# A minibinder for a GA module-containing protein

The target was a GA module-containing protein from Bacillales, possibly a single domain of it.

Target sequence: DLDHARQALTPDKASLQTAKTQLEQSINQPTDTTGMTTASLNAYNQKLQAARQKLTEINQVLNGNPTVQNINDKVTEANQAKDQLNTARQGLTLDKQPALTSLHGASNLSQAQQNNYTQQINAAQNHA

Starting binder sequence: SGEEEKKRVGDALTALLKKFEEEAAKAEEGSDESNALKVFIFIVRLLRLRLSRVSASDTAAIAAIQQLREQVIQMRKDSAKDIAEQQQ

Modelled complex:
């Protein structure tokens, strides 16, 4: 079908606009980073910065005269940046060490309470 | 709806966090009360993080987090009672 073949060769800015919107939604997703480990926070911030830089590249492509390949490459890159940011967000990990230090400083707690609170603190790392 | 319940539980956890932070600011640094509150603050932040990762359609998980929030409230009450008794 010549019309389908011709449409396949025509630059499709709509697909890049859709990928851009999805990337923006990930960048703007409210994320409370308070208390996260330095490593997980750094990983998240690096992907957030990369996502914002990708957004700038996408806008430059959209404002120009892109080829089909330019658009397809940028859609792939946008989706990759979104997926990497989402993964880093899910990798944000609360730093349990200040809580453990405080637990050990609270001399009034029974051994059962300390064990319970320690178990809950350690479970955070496995479920968060 | 699950979105309404997730928001309600999230708001309740945020209110609990603020309450504990205010109590911790009034407590003497290094005291048993301050140290216990810091543990409870961490647990509430944990529950907030877990809730943020739960789908609104997962009503059982949302309910479990709400139940854990209620348990943290009780743990704080028990801790405060124990601290008061040890200081007598």
């Amino acid at each position: 079908d010549l019309d389908h073949a011709r449409q396949a060769l025509t630059p499709d800015k709509a697909s890049l606009q859709t990928a851009k919107t999805q990337l923006e939604q990930s960048i703007n997703q409210p994320t409370d980073t308070t208390g996260m480990t330095t490593a997980s926070l750094n990983a998240y911030n690096q992907k957030l910065q990369a996502a914002r830089q990708k957004l700038t590249e996408i806008n430059q492509v959209l404002n120009g005269n892109p080829t089909v390949q330019n658009i397809n490459d940028k859609v792939t890159e946008a989706n990759q940046a979104k997926d990497q940011l989402n993964t880093a967000r899910q990798g944000l990990t609360l730093d349990k060490q200040p809580a453990l230090t405080s637990l050990h400083g609270a001399s009034n707690l029974s051994q059962a309470q300390q064990n319970n609170y320690t178990q809950q603190i350690n479970a955070a790392q496995n479920h968060a | 709806s699950g979105e309404e319940e997730k928001k309600r539980v999230g708001d309740a956890l945020t209110a609990l966090l603020k309450k504990f932070e205010e109590e911790a600011a009034k407590a003497e640094e290094g005291s048993d009360e301050s140290n216990a509150l810091k543990v409870f603050i961490f647990i509430v932040r944990l529950l907030r993080l877990r809730l943020s990762r739960v789908s609104a359609s997962d009503t059982a998980a949302i309910a479990a987090i709400q139940q854990l929030r209620e348990q943290v409230i009780q743990m704080r009450k028990d801790s405060a009672k124990d601290i008061a008794e040890q200081q007598q």

Every structure and binding effect described here, however plausible, was computed rather than measured.

## Along the binder's second and third helices

The first trial, D32V, left the binder about as likely to bind as the starting design, by the model. Binder Asp32, on helix 2, had hydrogen-bonded to target Ser107 and rested against the target's Ala106 and Asn108. Valine kept the resting contacts but could not form the bonds, while binder Ser79 gained a backbone hydrogen bond to Asn108. The Ser107 bonds therefore seemed dispensable. The starting sequence remained the working design.

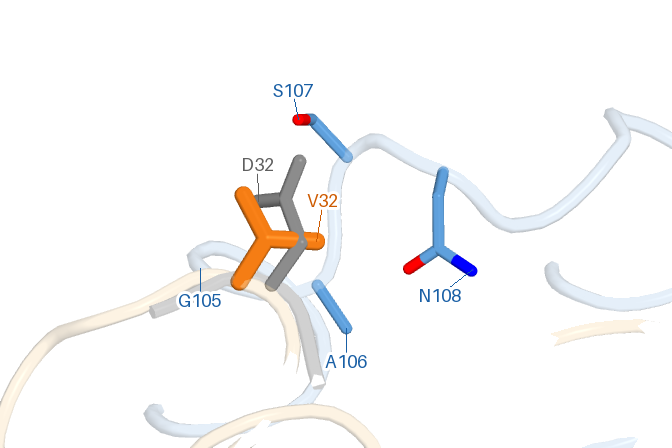
D32V beside target Ala106, Ser107 and Asn108, with the old side chain in gray, the new one in orange and the target's residues in blue. The close-ups each come from a single predicted structure, whose polar contacts are dashed; a bond that most other predictions lack is treated as absent in the text.

K38Y+L49Y made binding far less likely in the model. On helix 2, Lys38 had lain against target Ser102, which tyrosine only grazed. Leu49 had touched the target's Met36 and Leu94, and tyrosine there kept just Leu94. Binder Arg45 also lost Leu94, and binder Arg53 lost its bond to the target's Leu92 backbone. A large ring at 49 may have displaced its neighbors, though either mutation could have contributed. Neither was kept.

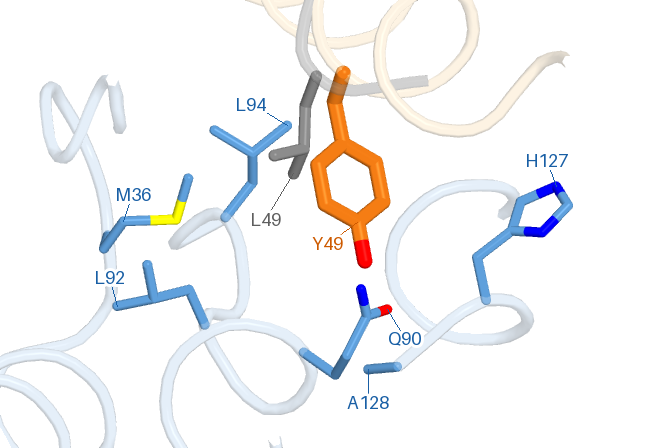
L49Y with target Met36, Gln90, Leu92 and Leu94.

With D78N+I83L, both on helix 3, the predicted chance of binding hardly moved. Asp78 had only brushed target Gln113, and asparagine made no lasting contact. Leucine at 83 met target Asn108 just as isoleucine had. Little at the interface was altered, and the working design stayed as it was.

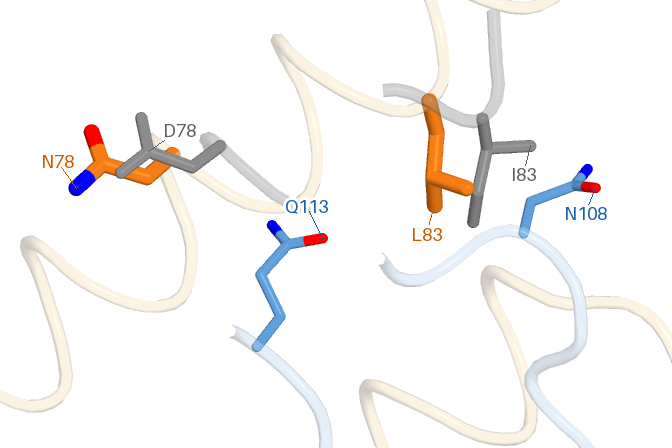
I83L and D78N near target Asn108 and Gln113.

R53H+D82E gave a design that the model judged less likely to bind, and it was dropped. Binder Arg53 had hydrogen-bonded to the backbone of target Arg89, Gln90 and Leu92, a job suited to a long side chain tipped with several donors. The shorter histidine held on to Gln90 but made none of those backbone bonds. On helix 3, glutamate at 82 lost the bond that aspartate had made to target Gln113. Either loss could explain the decline.

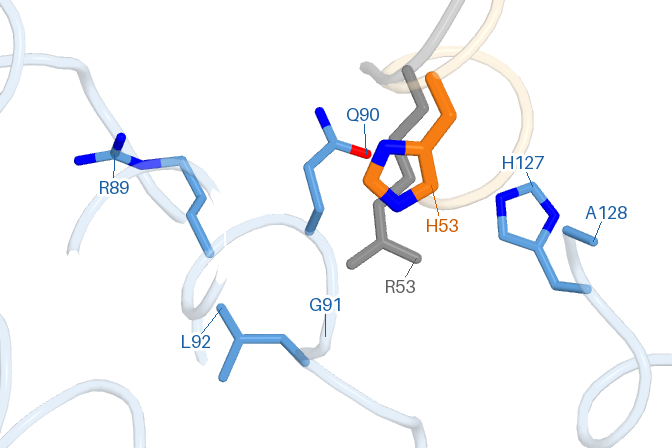
R53H beside target Arg89, Gln90, Gly91 and Leu92.

L46W made no appreciable difference to the modelled likelihood of binding. Leucine and tryptophan both leaned on target Ala124. This helix 2 position evidently had room for a much larger side chain, but the added bulk found no new partner, and Leu46 stayed.

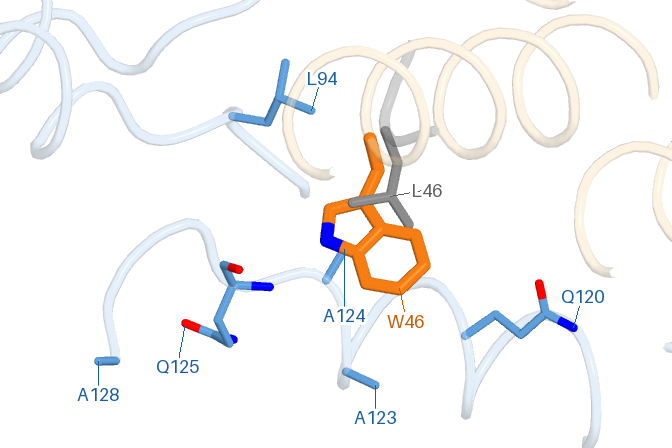
L46W near target Leu94, Gln120 and Ala124.

## The ends of the helix 2 binding face

After N35H+L49Q, the binder was predicted to be less likely to bind. Histidine at 35 still covered target Ser102, Gly105 and Ala106, but lacked asparagine's hydrogen bond to the Gly105 backbone. Glutamine at 49 kept target Leu94 and bonded to the Leu92 backbone, yet gave up Met36. Placing a polar amide among greasy side chains may have cost more than the new bond returned, although the two mutations were not separated. Both were discarded.

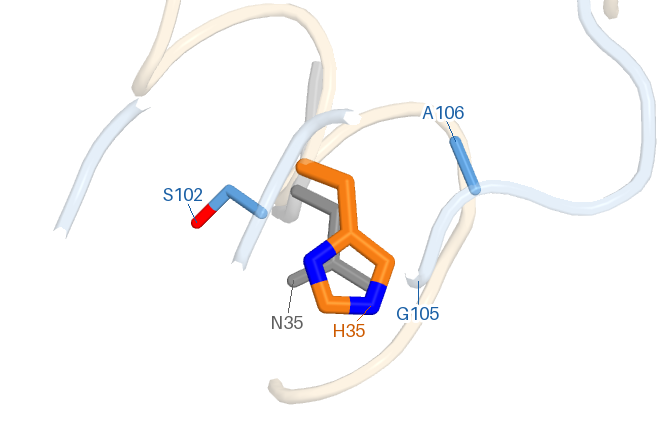
N35H against target Ser102, Gly105 and Ala106.

The model rated N35H+R45V far less likely to bind, and this pair was also set aside. This time His35 kept the Gly105 bond, and valine at 45 still touched target Leu94. The losses appeared elsewhere: binder Phe42 left target Ala124, and binder Arg48 lost its salt bridge to the target's Asp32. Arginine's long chain at 45 may have helped seat the helix, but histidine at 35 could not be cleared of blame.

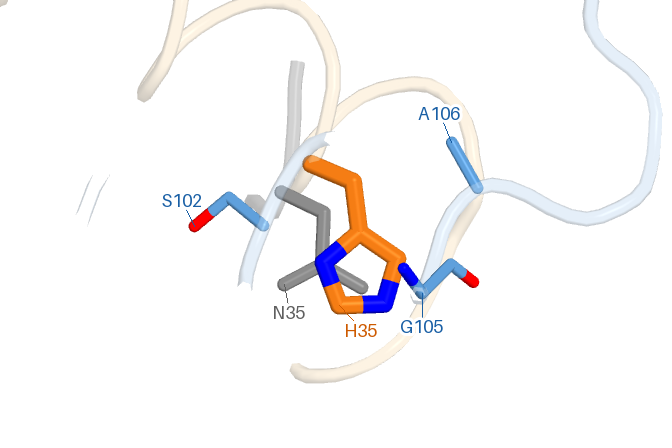
N35H with the target's Ser102, Gly105 and Ala106.

R53E+D78T sharply lowered the computed likelihood of binding. Glutamate at 53 abandoned target Arg89, Gln90 and Leu92 and bonded to His127 instead. Threonine at 78 skimmed target Gln113 much as aspartate had, making position 53 the likelier cause. A carboxylate cannot donate hydrogen bonds to backbone carbonyls, and both replacements tried for Arg53 had lost its hold on that stretch of backbone. The working design was unchanged.

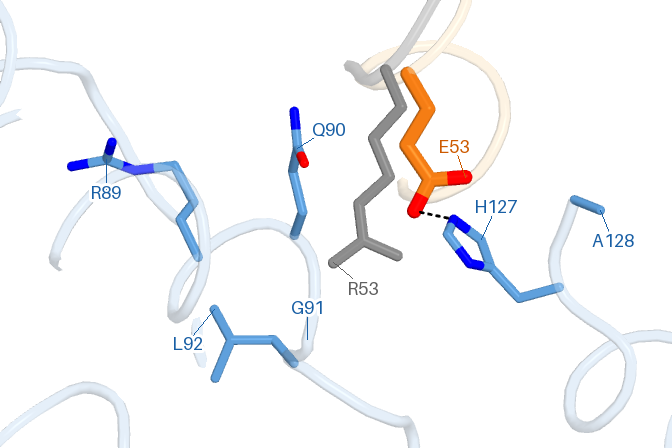
R53E among target Arg89, Gln90, Leu92 and His127.

For N35D+K38N, binding was about as likely as before, by the model. Aspartate at 35 bonded to the backbone of target Ala106 in place of Gly105, and asparagine at 38 formed a hydrogen bond with target Ser102. Other contacts shuffled, with binder Val39 gaining target Ile121 and binder Phe42 losing Ala124. This polar region appeared to accept more than one arrangement of small polar groups. The pair was not carried forward.

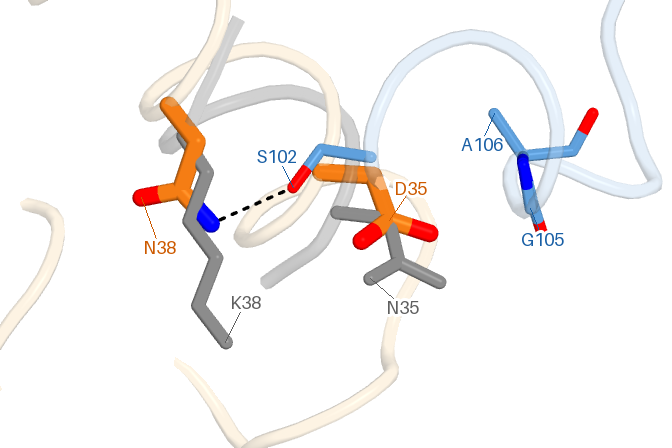
N35D and K38N beside target Ser102, Gly105 and Ala106.

## Around target Tyr117 and Leu94

M75Q+I83V made the binder more likely to bind, by the model, and became the working design. On helix 3, Met75 had simply lain against target Tyr117. Glutamine, of similar length, kept that contact and added a hydrogen bond, as an amide can with a tyrosine hydroxyl. Valine at 83 touched target Asn108 as isoleucine had. The new bond was the most visible difference, but neither mutation was tested alone, so the credit belonged to the pair.

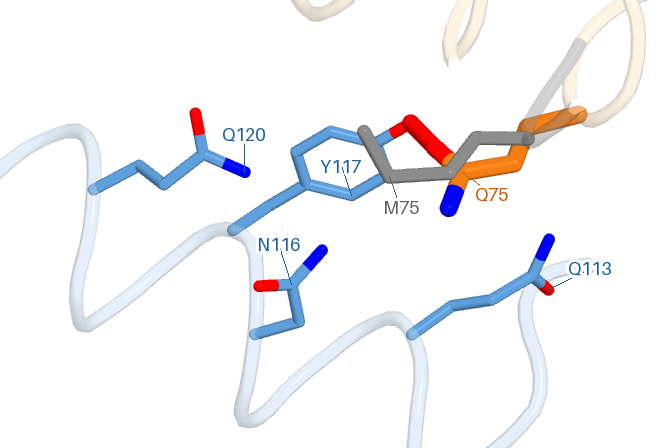
M75Q near target Gln113, Asn116, Tyr117 and Gln120.

F40L, made on this new background, left the prediction essentially level and was not adopted. Leucine rested on target Tyr117 as phenylalanine had, suggesting that this helix 2 position did not require a ring. Binder Gln75 lost its bond to Tyr117 and binder Val83 lost target Asn108 without an evident penalty, a caution against leaning too hard on any single contact.

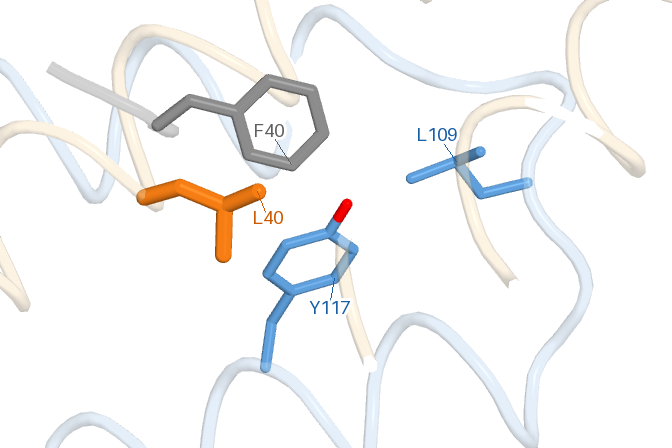
F40L beside target Leu109 and Tyr117.

L49M+Q75L came out far less likely to bind in the model. Methionine at 49 preserved the contacts with target Met36 and Leu94. Leucine at 75, however, left Tyr117 and made only glancing contact with the target's Asn116 and Gln120. Its branched chain may have lacked the reach of methionine or glutamine, though a poorer fit at 49 remained possible. The pair was rejected.

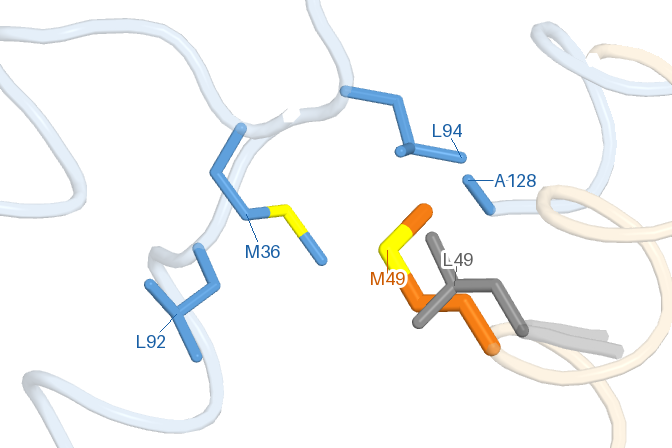
L49M with target Met36, Leu92 and Leu94.

Predicted binding became much less likely with F42I+Q75N, which was likewise left behind. Binder Phe42 had sat in the middle of the interface among target Leu94, Lys96, Ala99, Ile121 and Ala124, and the smaller isoleucine fell short of Ala124. Asparagine at 75, a carbon shorter than glutamine, traded target Tyr117 for a bond to Gln120. Binder Asn35 also lost target Gly105. A less well filled pocket and the departure from Tyr117 were both plausible causes.

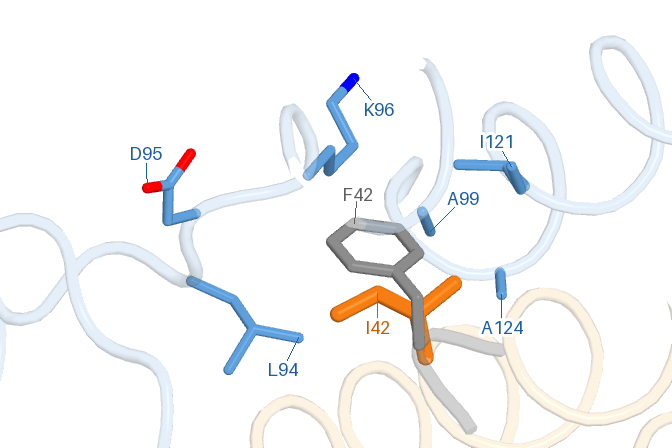
F42I among target Leu94, Lys96, Ala99, Ile121 and Ala124.

A36S had no clear effect on the model's odds of binding. Binder Ala36, on helix 2, had hovered near target Ala106, Asn108 and Leu109, and serine settled against Leu109. A small hydroxyl offers little to a leucine, which may be why the closer contact earned nothing. Alanine was retained.

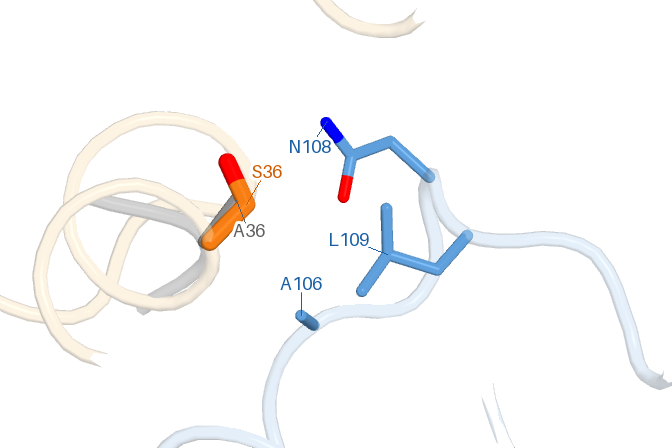
A36S near target Ala106, Asn108 and Leu109.

L49F left the binder far less likely to bind, according to the model. Phenylalanine still touched target Met36 and Leu94, but binder Arg45 lost Leu94 and binder Arg53 lost a hydrogen bond to target Gln90. Here position 49 was changed alone, and its effect on those neighbors echoed the tyrosine trial. Since glutamine and methionine had also appeared only in poorer designs, the site seemed to favor leucine's particular shape as well as its greasiness. Leu49 stayed.

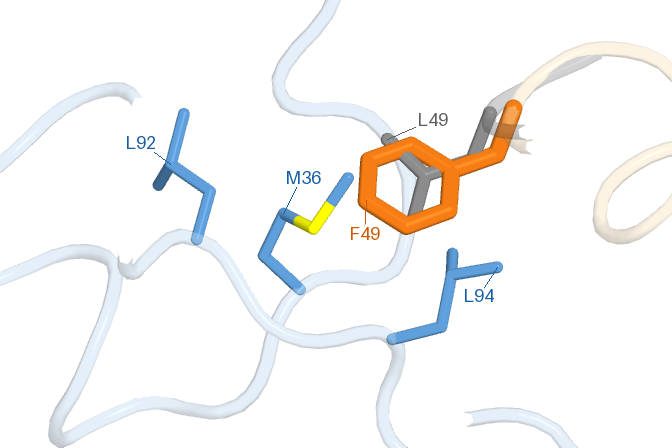
L49F against target Met36, Leu92 and Leu94.

I43F raised the predicted likelihood of binding and joined Gln75 and Val83 in the working design. Isoleucine at this helix 2 position had touched target Tyr117 and Gln120, and phenylalanine kept both while extending to Ile121. Binder Val39 lost Tyr117, and Gln75 lost its hydrogen bond to it. The broader nonpolar surface of the ring apparently outweighed those losses.

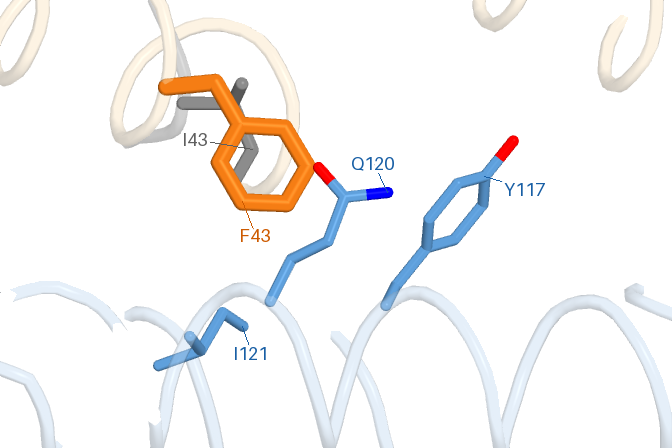
I43F beside target Tyr117, Gln120 and Ile121.

## The binder's outer surface and the central pocket

With Q66R, the design was neither more nor less likely to bind, by the model. Neither glutamine nor arginine at this helix 3 position made sustained contact with the target, so the added charge had no partner there. The mutation was not kept.

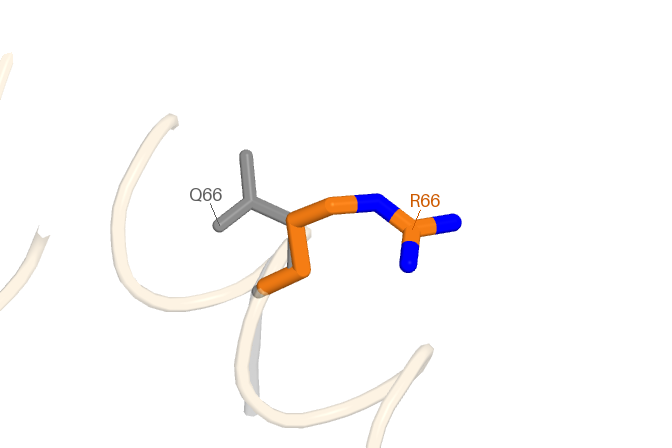
Q66R, with no target residue close enough to be drawn.

K26R also left the computed prospects of binding about where they were. The position lay on helix 1, out of contact with the target, and the swap preserved its positive charge. The working design kept lysine.

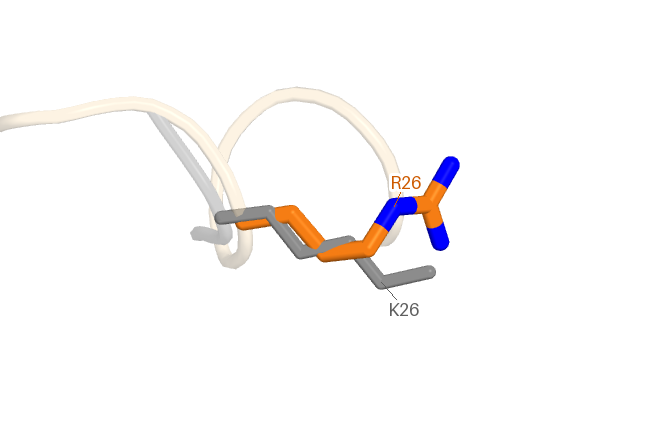
K26R, with no target residue near enough to show.

F40I+F42L made binding far less likely in the prediction and was discarded. Isoleucine at 40 still met target Tyr117, while leucine at 42 failed to reach target Ala124, as isoleucine had before. Binder Phe43 also lost the target's Tyr117 and Ile121. The earlier tolerance of leucine at 40 pointed suspicion toward 42, although isoleucine at 40 was never tested alone. Loss of Ala124 could not be the whole explanation, since N35D+K38N had shed that contact harmlessly.

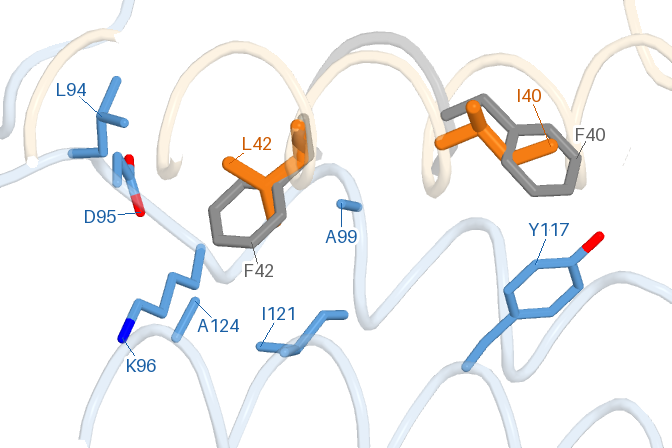
F42L and F40I with target Leu94, Ala99, Tyr117, Ile121 and Ala124.

## The interface as a whole

The best design overall carried I43F+M75Q+I83V. By the model, it was far more likely to bind than the starting design, and its interface was predicted with confidence.

Final binder sequence: SGEEEKKRVGDALTALLKKFEEEAAKAEEGSDESNALKVFIFFVRLLRLRLSRVSASDTAAIAAIQQLREQVIQQRKDSAKDVAEQQQ

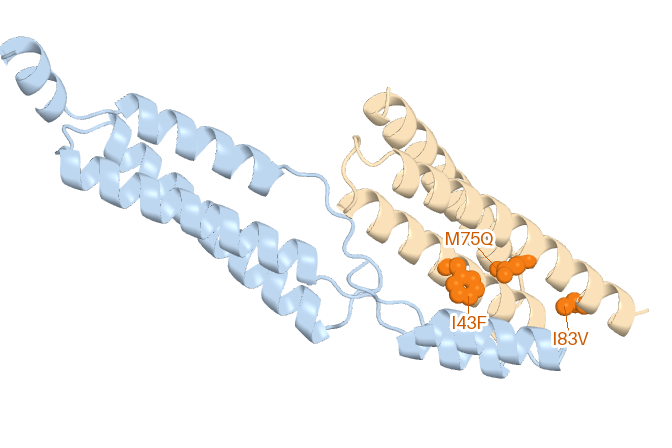
The final complex, with the target in pale blue, the binder in pale orange and the side chains that differ from the start as orange spheres.

The predictions favored a nonpolar core on the binder's helix 2: phenylalanine at 42 in the pocket between target Leu94 and Ile121, phenylalanine at 43 across target Tyr117, Gln120 and Ile121, and leucine at 49 against target Met36 and Leu94. Around this core, the preferred designs kept Arg53 for the target's backbone near Gln90, Arg48 for the target's Asp32 and Arg45 beside Leu94. On helix 3, they had a side chain at 75 that reached Tyr117, with glutamine doing best in company with Val83, and they kept Asp82 bonded to target Gln113.

Binder positions 32, 36, 40 and 46 tolerated substitution without predicted gain, as did small polar residues at 35 and 38 together and the outlying positions 26 and 66. The clearest thing to avoid was an aromatic ring at 49. On the weaker evidence of paired mutations, the predictions also disfavored other replacements at 49, smaller aliphatic residues at 42, giving up arginine at 45 or 53, histidine at 35, and leucine or asparagine at 75.